Mutating a nanobody against Glcg protein

The target is the bacterial Glcg protein, with this sequence: MVQTSTSTRTVELITADTALAAVKAGLKESQNLGANVSIAVYNSLLTLVAFAHGDGAPPHSVETSKRKAQTAASTRRPTGNFADHLAVALPLASGNLLTNLGGGLPIRFGGVYVGAIGVGGGTVEQDIAIAKAALSAIGAEPIN

The binder, a nanobody numbered sequentially along its chain, starts as: EVQLVESGGGLVQAGGSLRLSCVASGITLGDHAQAWYRQPPGNERDWVATIVEDLTTYADSVKGRFTVSRDNAKNTLYLQMNSLEPEDTATYYCWDLLNDIWGQGTLVTVSS

Folding the sequences together gives this model.
Amino acid sequence: MVQTSTSTRTVELITADTALAAVKAGLKESQNLGANVSIAVYNSLLTLVAFAHGDGAPPHSVETSKRKAQTAASTRRPTGNFADHLAVALPLASGNLLTNLGGGLPIRFGGVYVGAIGVGGGTVEQDIAIAKAALSAIGAEPIN
Amino acid sequence: EVQLVESGGGLVQAGGSLRLSCVASGITLGDHAQAWYRQPPGNERDWVATIVEDLTTYADSVKGRFTVSRDNAKNTLYLQMNSLEPEDTATYYCWDLLNDIWGQGTLVTVSS
């Protein structure tokens, strides 16, 4: 009996055009909410694919939006839900790659994970609403 | 009470047109993100279209045939469906993303 094994695996990555469309839609919703935000989209290999520093967004939102996207890409879950004992420990252990700030969401099409979005600069509720609007505009799976 | 109520569904011949309406009560749609989804018989809900302010986006299967719009004076979201095909047969739902409210749905049946 011959058994075959797989030495490689395939991953799906969000395209640049789709990532840019998500950022554009997010910026429009940020204006509707009166929030000035930065928006970052990373693929599942933690490569930055699209980014915008929205006009008037606080300078720190450049980094926090990226960290939120990187966190959601790594965990494949919305950010802001680390257990209390991990809320500081995981950011420290990852060299500040990970954050426990809400506003990062994974991106899936038909159950297939392809990347994540992160929004920074508004309230956590505003950042999440903006990220959800961006995902809807590209037809990604809704996040509850 | 907060709700979205779809209407305008029905039976239509292939090649025909329908306009769906989604009237919001208890919330204001404004320029925020709203979407249309549809659920074909025996299948999962599929994304159809999203509107954010004046930005509109569509699933590939409906591009060029469907148009999403909003009338804020009437607090109503619309889906204009042209060149209907039997594959468009489904229950159509509207969704207000900010408040996470779904309508009850309106059935569209497209006959050959």

Every structure here is computed, and every effect on binding is judged from those models rather than measured.

What is the verdict on L55→M, in the binder's CDR2? Prediction: strongly detrimental. In the parent sequence, L55 rests against the target's A25 and K28, whereas the mutant cannot be placed reliably on the target. Methionine is also hydrophobic, so leucine's branched shape may be what matters.

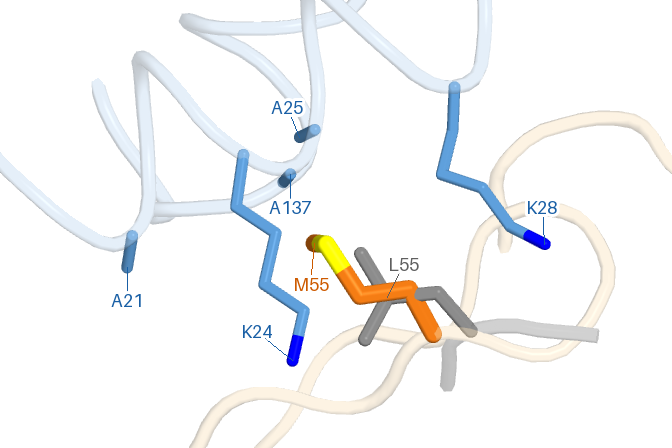
L55→M near the target's A25 and K28, with the old side chain gray, the new one orange and target residues blue. Only one of the repeated predictions is pictured each time, with dashes for its possible hydrogen bonds; the discussion ignores those that don't recur across predictions.

Does H32→K, in CDR1, hurt binding? Prediction: yes, badly. H32 hydrogen-bonds to the target's E29 and lies against its E29, N32 and L33. Lysine might seem a natural partner for glutamate, but no trustworthy complex emerges. A flexible chain probably cannot replace the ring's combination of packing and directed bonding.

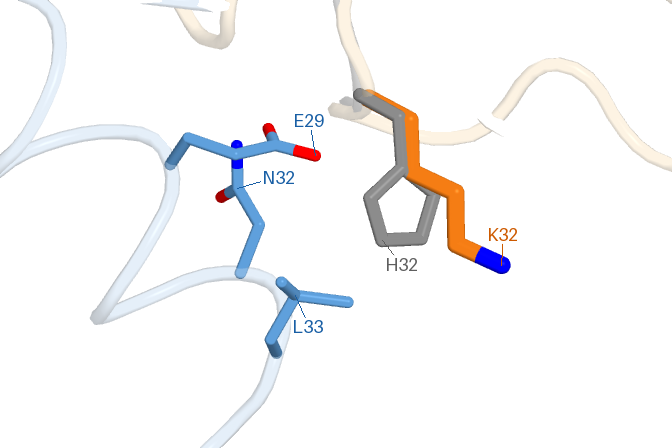
H32→K, overlaid on the parent's pose, with the target's E29, N32 and L33.

Does L98→M, in CDR3, weaken the interaction? Prediction: yes, severely. L98 makes a hydrophobic contact with the target's L33, and with methionine the binder's placement becomes uncertain. The contact seems to need a particular shape as well as a nonpolar surface.

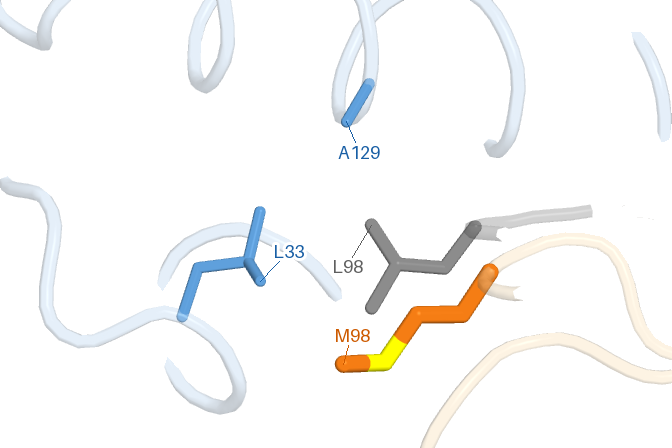
L98→M beside the target's L33 and A129.

Is D31→N, in CDR1, enhancing, neutral or detrimental for affinity? Prediction: enhancing. Both residues make a backbone hydrogen bond with the target's N32, so that contact does not explain the gain. Removing a negative charge in the neighbourhood of the target's E29 may help. This mutant becomes the parent sequence.

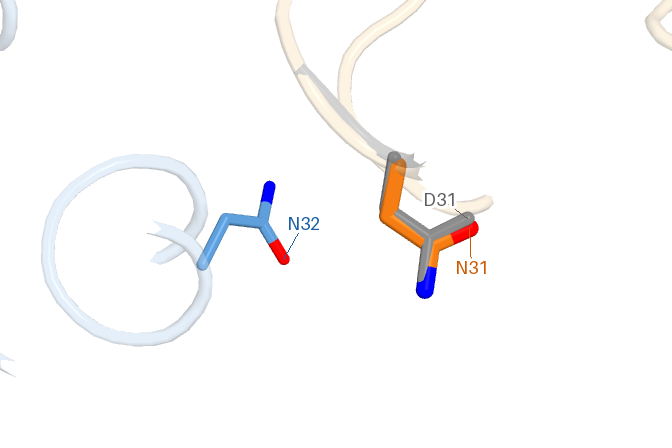
D31→N next to the target's N32.

How should we judge T50→N, in CDR2? Prediction: highly detrimental. T50 hydrogen-bonds to both the backbone and side chain of the target's S136, and nestles against S136 and A137. Asparagine can form hydrogen bonds too, but its amide has a different reach, and the mutant finds no dependable binding position.

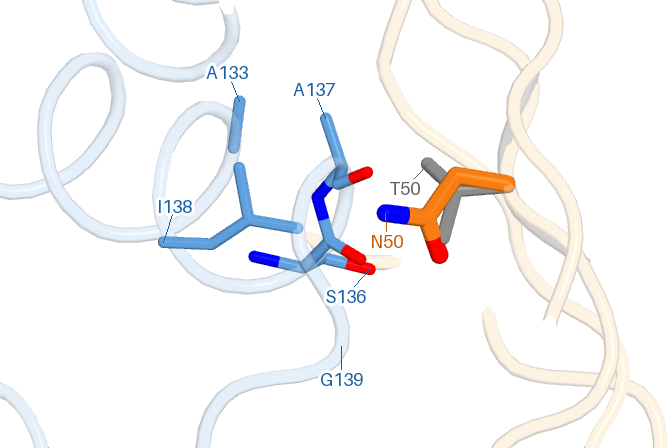
T50→N, overlaid on the parent's pose, near the target's S136 and A137.

Does the smaller T50→A harm binding? Prediction: yes, greatly. Alanine lacks the hydroxyl that bonds to the target's S136 and offers less surface to its A137. The modelled complex is again unreliable, which suggests that simply fitting into the space is not enough.

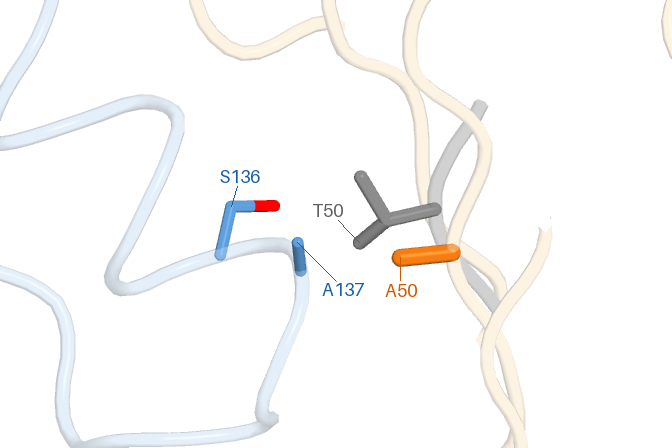
T50→A with the target's S136 and A137.

Does E53→R, in CDR2, loosen the interaction? Prediction: yes, sharply. E53 forms a salt bridge with the target's K28 in the starting design, though in the current parent it only grazes the target's K28, Q31 and N32. Arginine yields no convincing arrangement, plausibly because it brings positive charge toward that lysine.

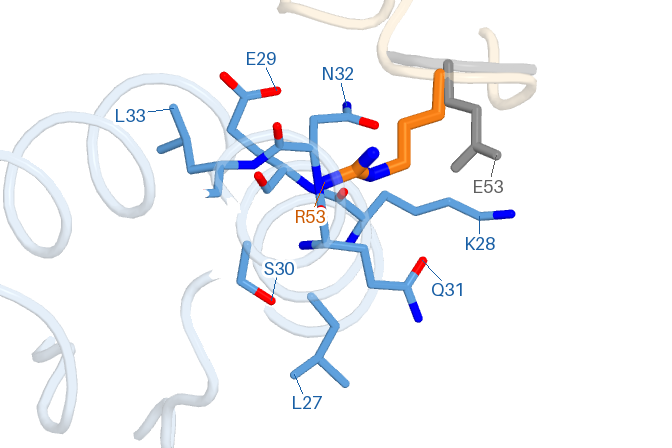
E53→R, overlaid on the parent's pose, near the target's K28, Q31 and N32.

How would we classify the effect of L55→Q on affinity? Prediction: strongly detrimental. Glutamine puts a polar amide where leucine meets the target's A25 and K28, and the binder's position is left in doubt. Taken with methionine, this suggests the site prefers a branched, nonpolar side chain.

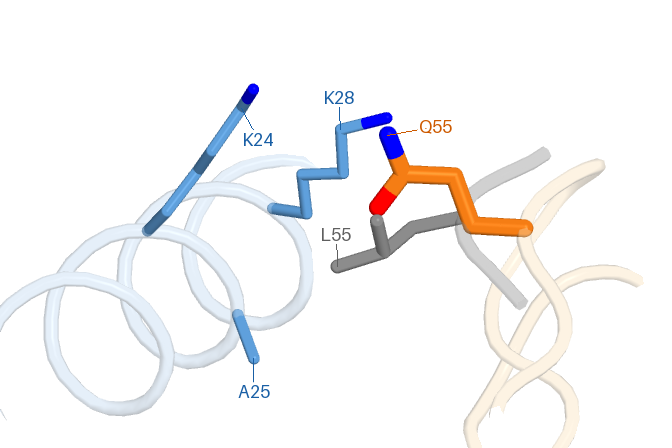
L55→Q facing the target's K24, A25 and K28.

What is the verdict on T57→I, in CDR2? Prediction: very detrimental. T57 touches the target's A137 and hydrogen-bonds to its backbone. Isoleucine keeps the branching but has no hydroxyl. The binder docks differently, with I57 against the target's D17, T18, A21 and I138, so threonine may help hold it in register.

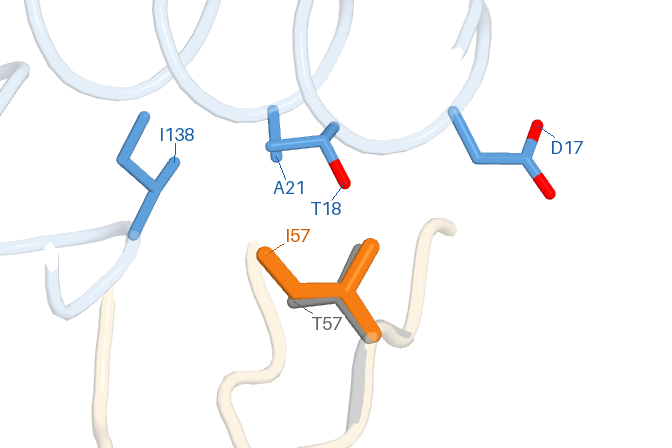
T57→I, with the old binder overlaid on the new pose, near the target's D17, T18, A21 and I138.

Does L98→Y hurt binding? Prediction: yes, by a wide margin. Tyrosine retains the contact with the target's L33 and reaches its A129, but the binder's H32 no longer packs against the target's E29. The larger ring may gain its contact at the expense of the fit nearby.

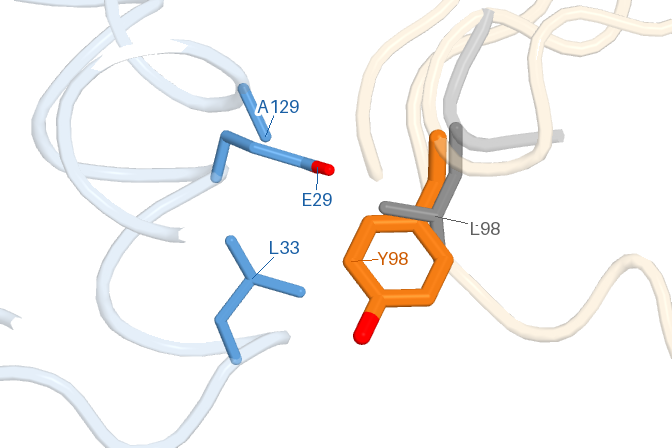
L98→Y among the target's E29, L33 and A129.

Does D54→E, in CDR2, weaken the interaction? Prediction: yes, it weakens it. Both acids form a salt bridge with the target's K28, so the contacts alone do not account for the loss. The longer, more flexible glutamate may simply cost more to hold in place.

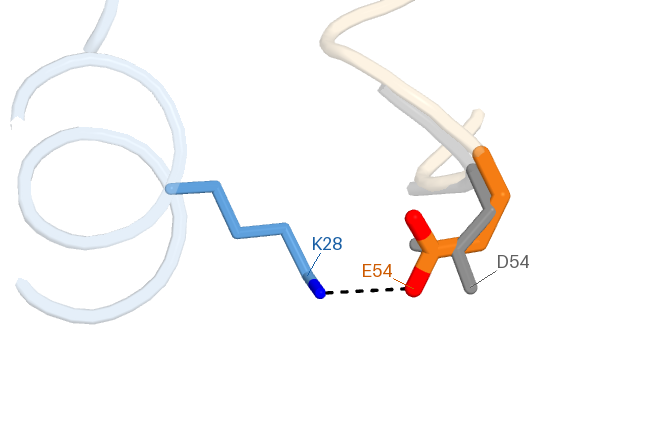
D54→E with the target's K28.

Is E53→Y enhancing, neutral or detrimental? Prediction: strongly detrimental. Tyrosine settles against the target's K28 and N32, which glutamate only brushes in the parent. Yet, like arginine, it removes a negative charge near K28, and that charge appears to be worth more than the added packing.

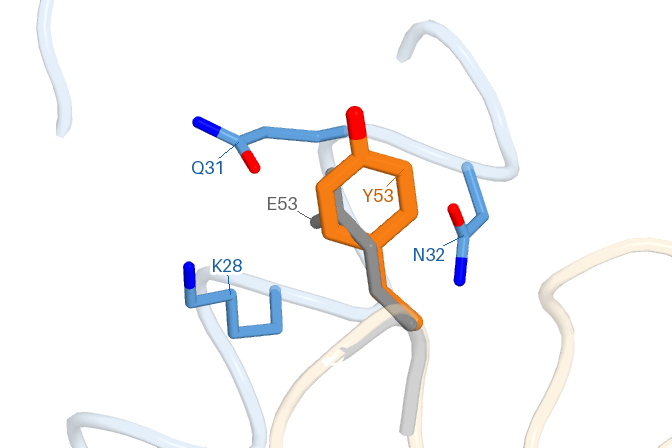
E53→Y beside the target's K28, Q31 and N32.

How should we judge N31→T? Prediction: detrimental. Threonine keeps the backbone hydrogen bond with the target's N32 and adds a side-chain bond to the same residue. The contacts leave the decline unexplained, and we see that an extra hydrogen bond need not improve a design.

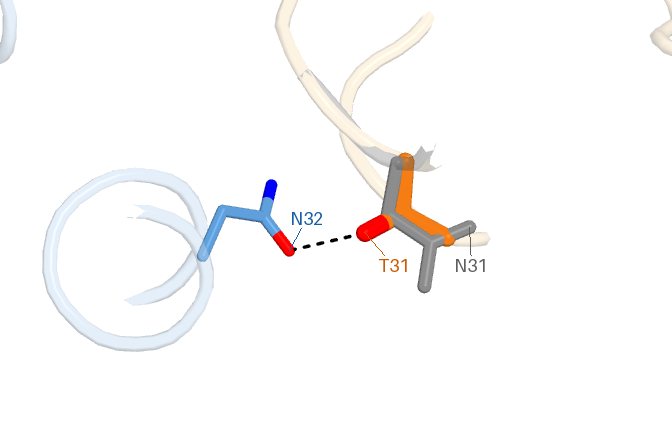
N31→T next to the target's N32.

Does T50→K harm binding? Prediction: yes, severely. A long, charged side chain replaces the snug contact with the target's S136 and A137, and no credible complex results. With asparagine and alanine also faring poorly, this site seems to require threonine's particular pairing of compact shape and hydroxyl.

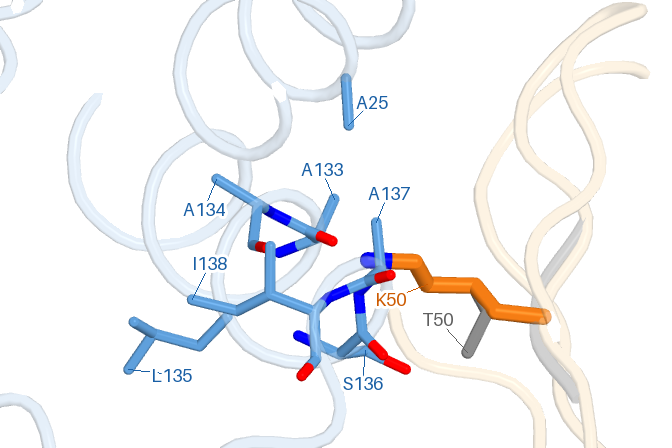
T50→K, overlaid on the parent's pose, near the target's A133, S136 and A137.

Does L97→V, in CDR3, weaken the interaction? Prediction: no, the interaction tightens. Leucine contacts the target's S136, while the shorter valine contacts both K132 and S136, perhaps because it lets the loop sit closer to that helix. There are losses elsewhere: the binder's A33 gives up a backbone hydrogen bond with the target's E29, T50 its bond to the S136 side chain, and T57 its packing against A137. Even so, this mutant becomes the parent sequence, carrying N31 and V97.

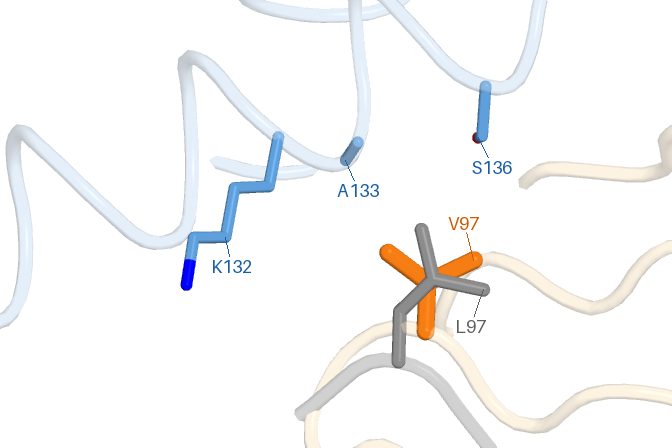
L97→V against the target's K132, A133 and S136.

How would we classify H32→Y? Prediction: strongly detrimental. Tyrosine keeps a ring but is larger, with its hydrogen-bonding group farther out, and the mutant has no well-supported placement. As with lysine, the likely problem is losing histidine's exact fit to the target's E29, N32 and L33.

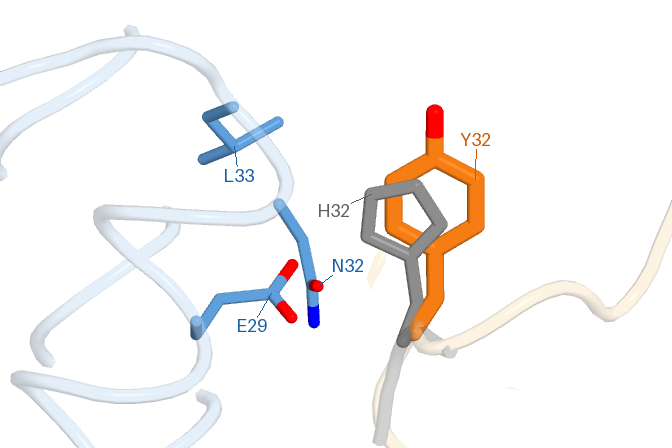
H32→Y, overlaid on the parent's pose, with the target's E29, N32 and L33.

What is the verdict on N31→S? Prediction: essentially neutral. Serine preserves the backbone hydrogen bond with the target's N32, as every residue tried here does. A contact made through the backbone may leave some freedom in the side chain. With no clear gain, the parent keeps N31.

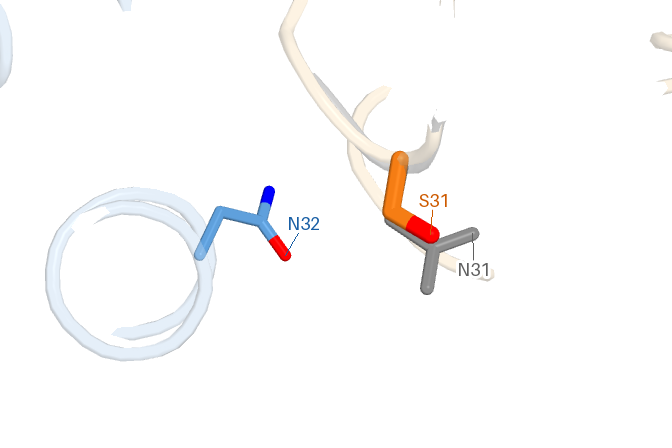
N31→S next to the target's N32.

Does T57→D hurt binding? Prediction: yes, greatly. T57 still hydrogen-bonds to the backbone of the target's A137 in the parent, whereas the mutant cannot be positioned with any certainty. Neither aspartate nor isoleucine has a hydroxyl to donate that bond, which may explain both results.

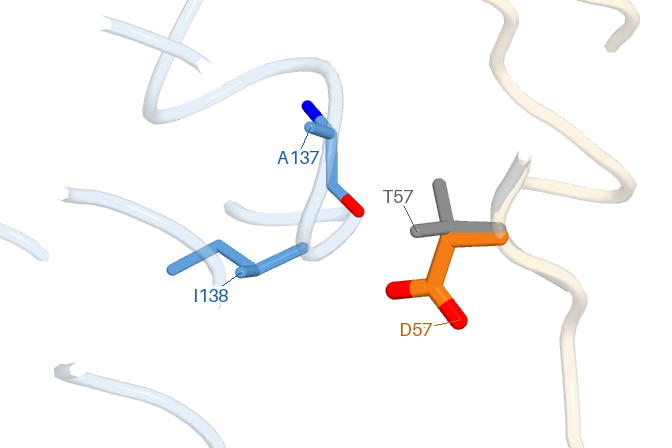
T57→D near the target's A137 and I138.

The best design overall therefore combines D31→N and L97→V. Its interface is modelled with confidence, and it is predicted to bind far better than the starting nanobody.

Its sequence is: EVQLVESGGGLVQAGGSLRLSCVASGITLGNHAQAWYRQPPGNERDWVATIVEDLTTYADSVKGRFTVSRDNAKNTLYLQMNSLEPEDTATYYCWDVLNDIWGQGTLVTVSS

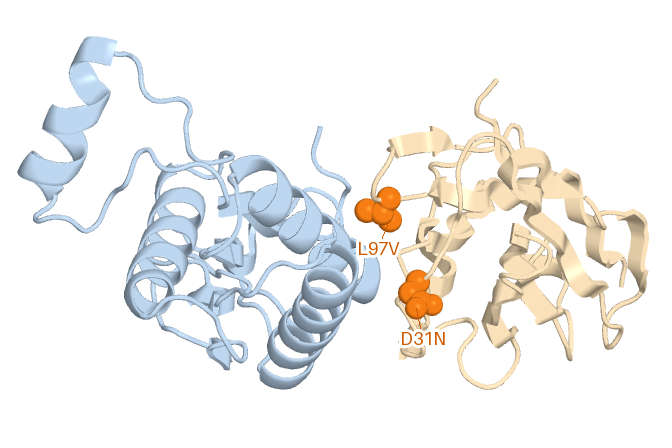
The whole final complex, with the target pale blue, the binder pale orange and the side chains that differ from the start as orange spheres.

So what does this target want from a binder? Along its helix from K24 to L33, the predictions favor histidine at binder position 32, bonded to the target's E29, and leucine at 55 and 98, covering the target's A25 and L33 respectively. They favor the binder's acidic E53 and D54, both of which form salt bridges with the target's K28 in the final model. At position 31, they favor an uncharged asparagine, with serine about as good and threonine poorer.

Around the target's S136 and A137, they favor threonine at binder positions 50 and 57, hydrogen-bonded to the target's backbone, and a compact valine at 97. The binder's A33, W47, V52 and W95 also line the interface, but go untested.

The predictions argue against replacing those threonines or the histidine, giving up the negative charge at 53, lengthening the acid at 54, and trading the leucines at 55 and 98 for more flexible, polar or bulky residues. Throughout, they tend to favor a close fit and suitable charge over simply adding contacts.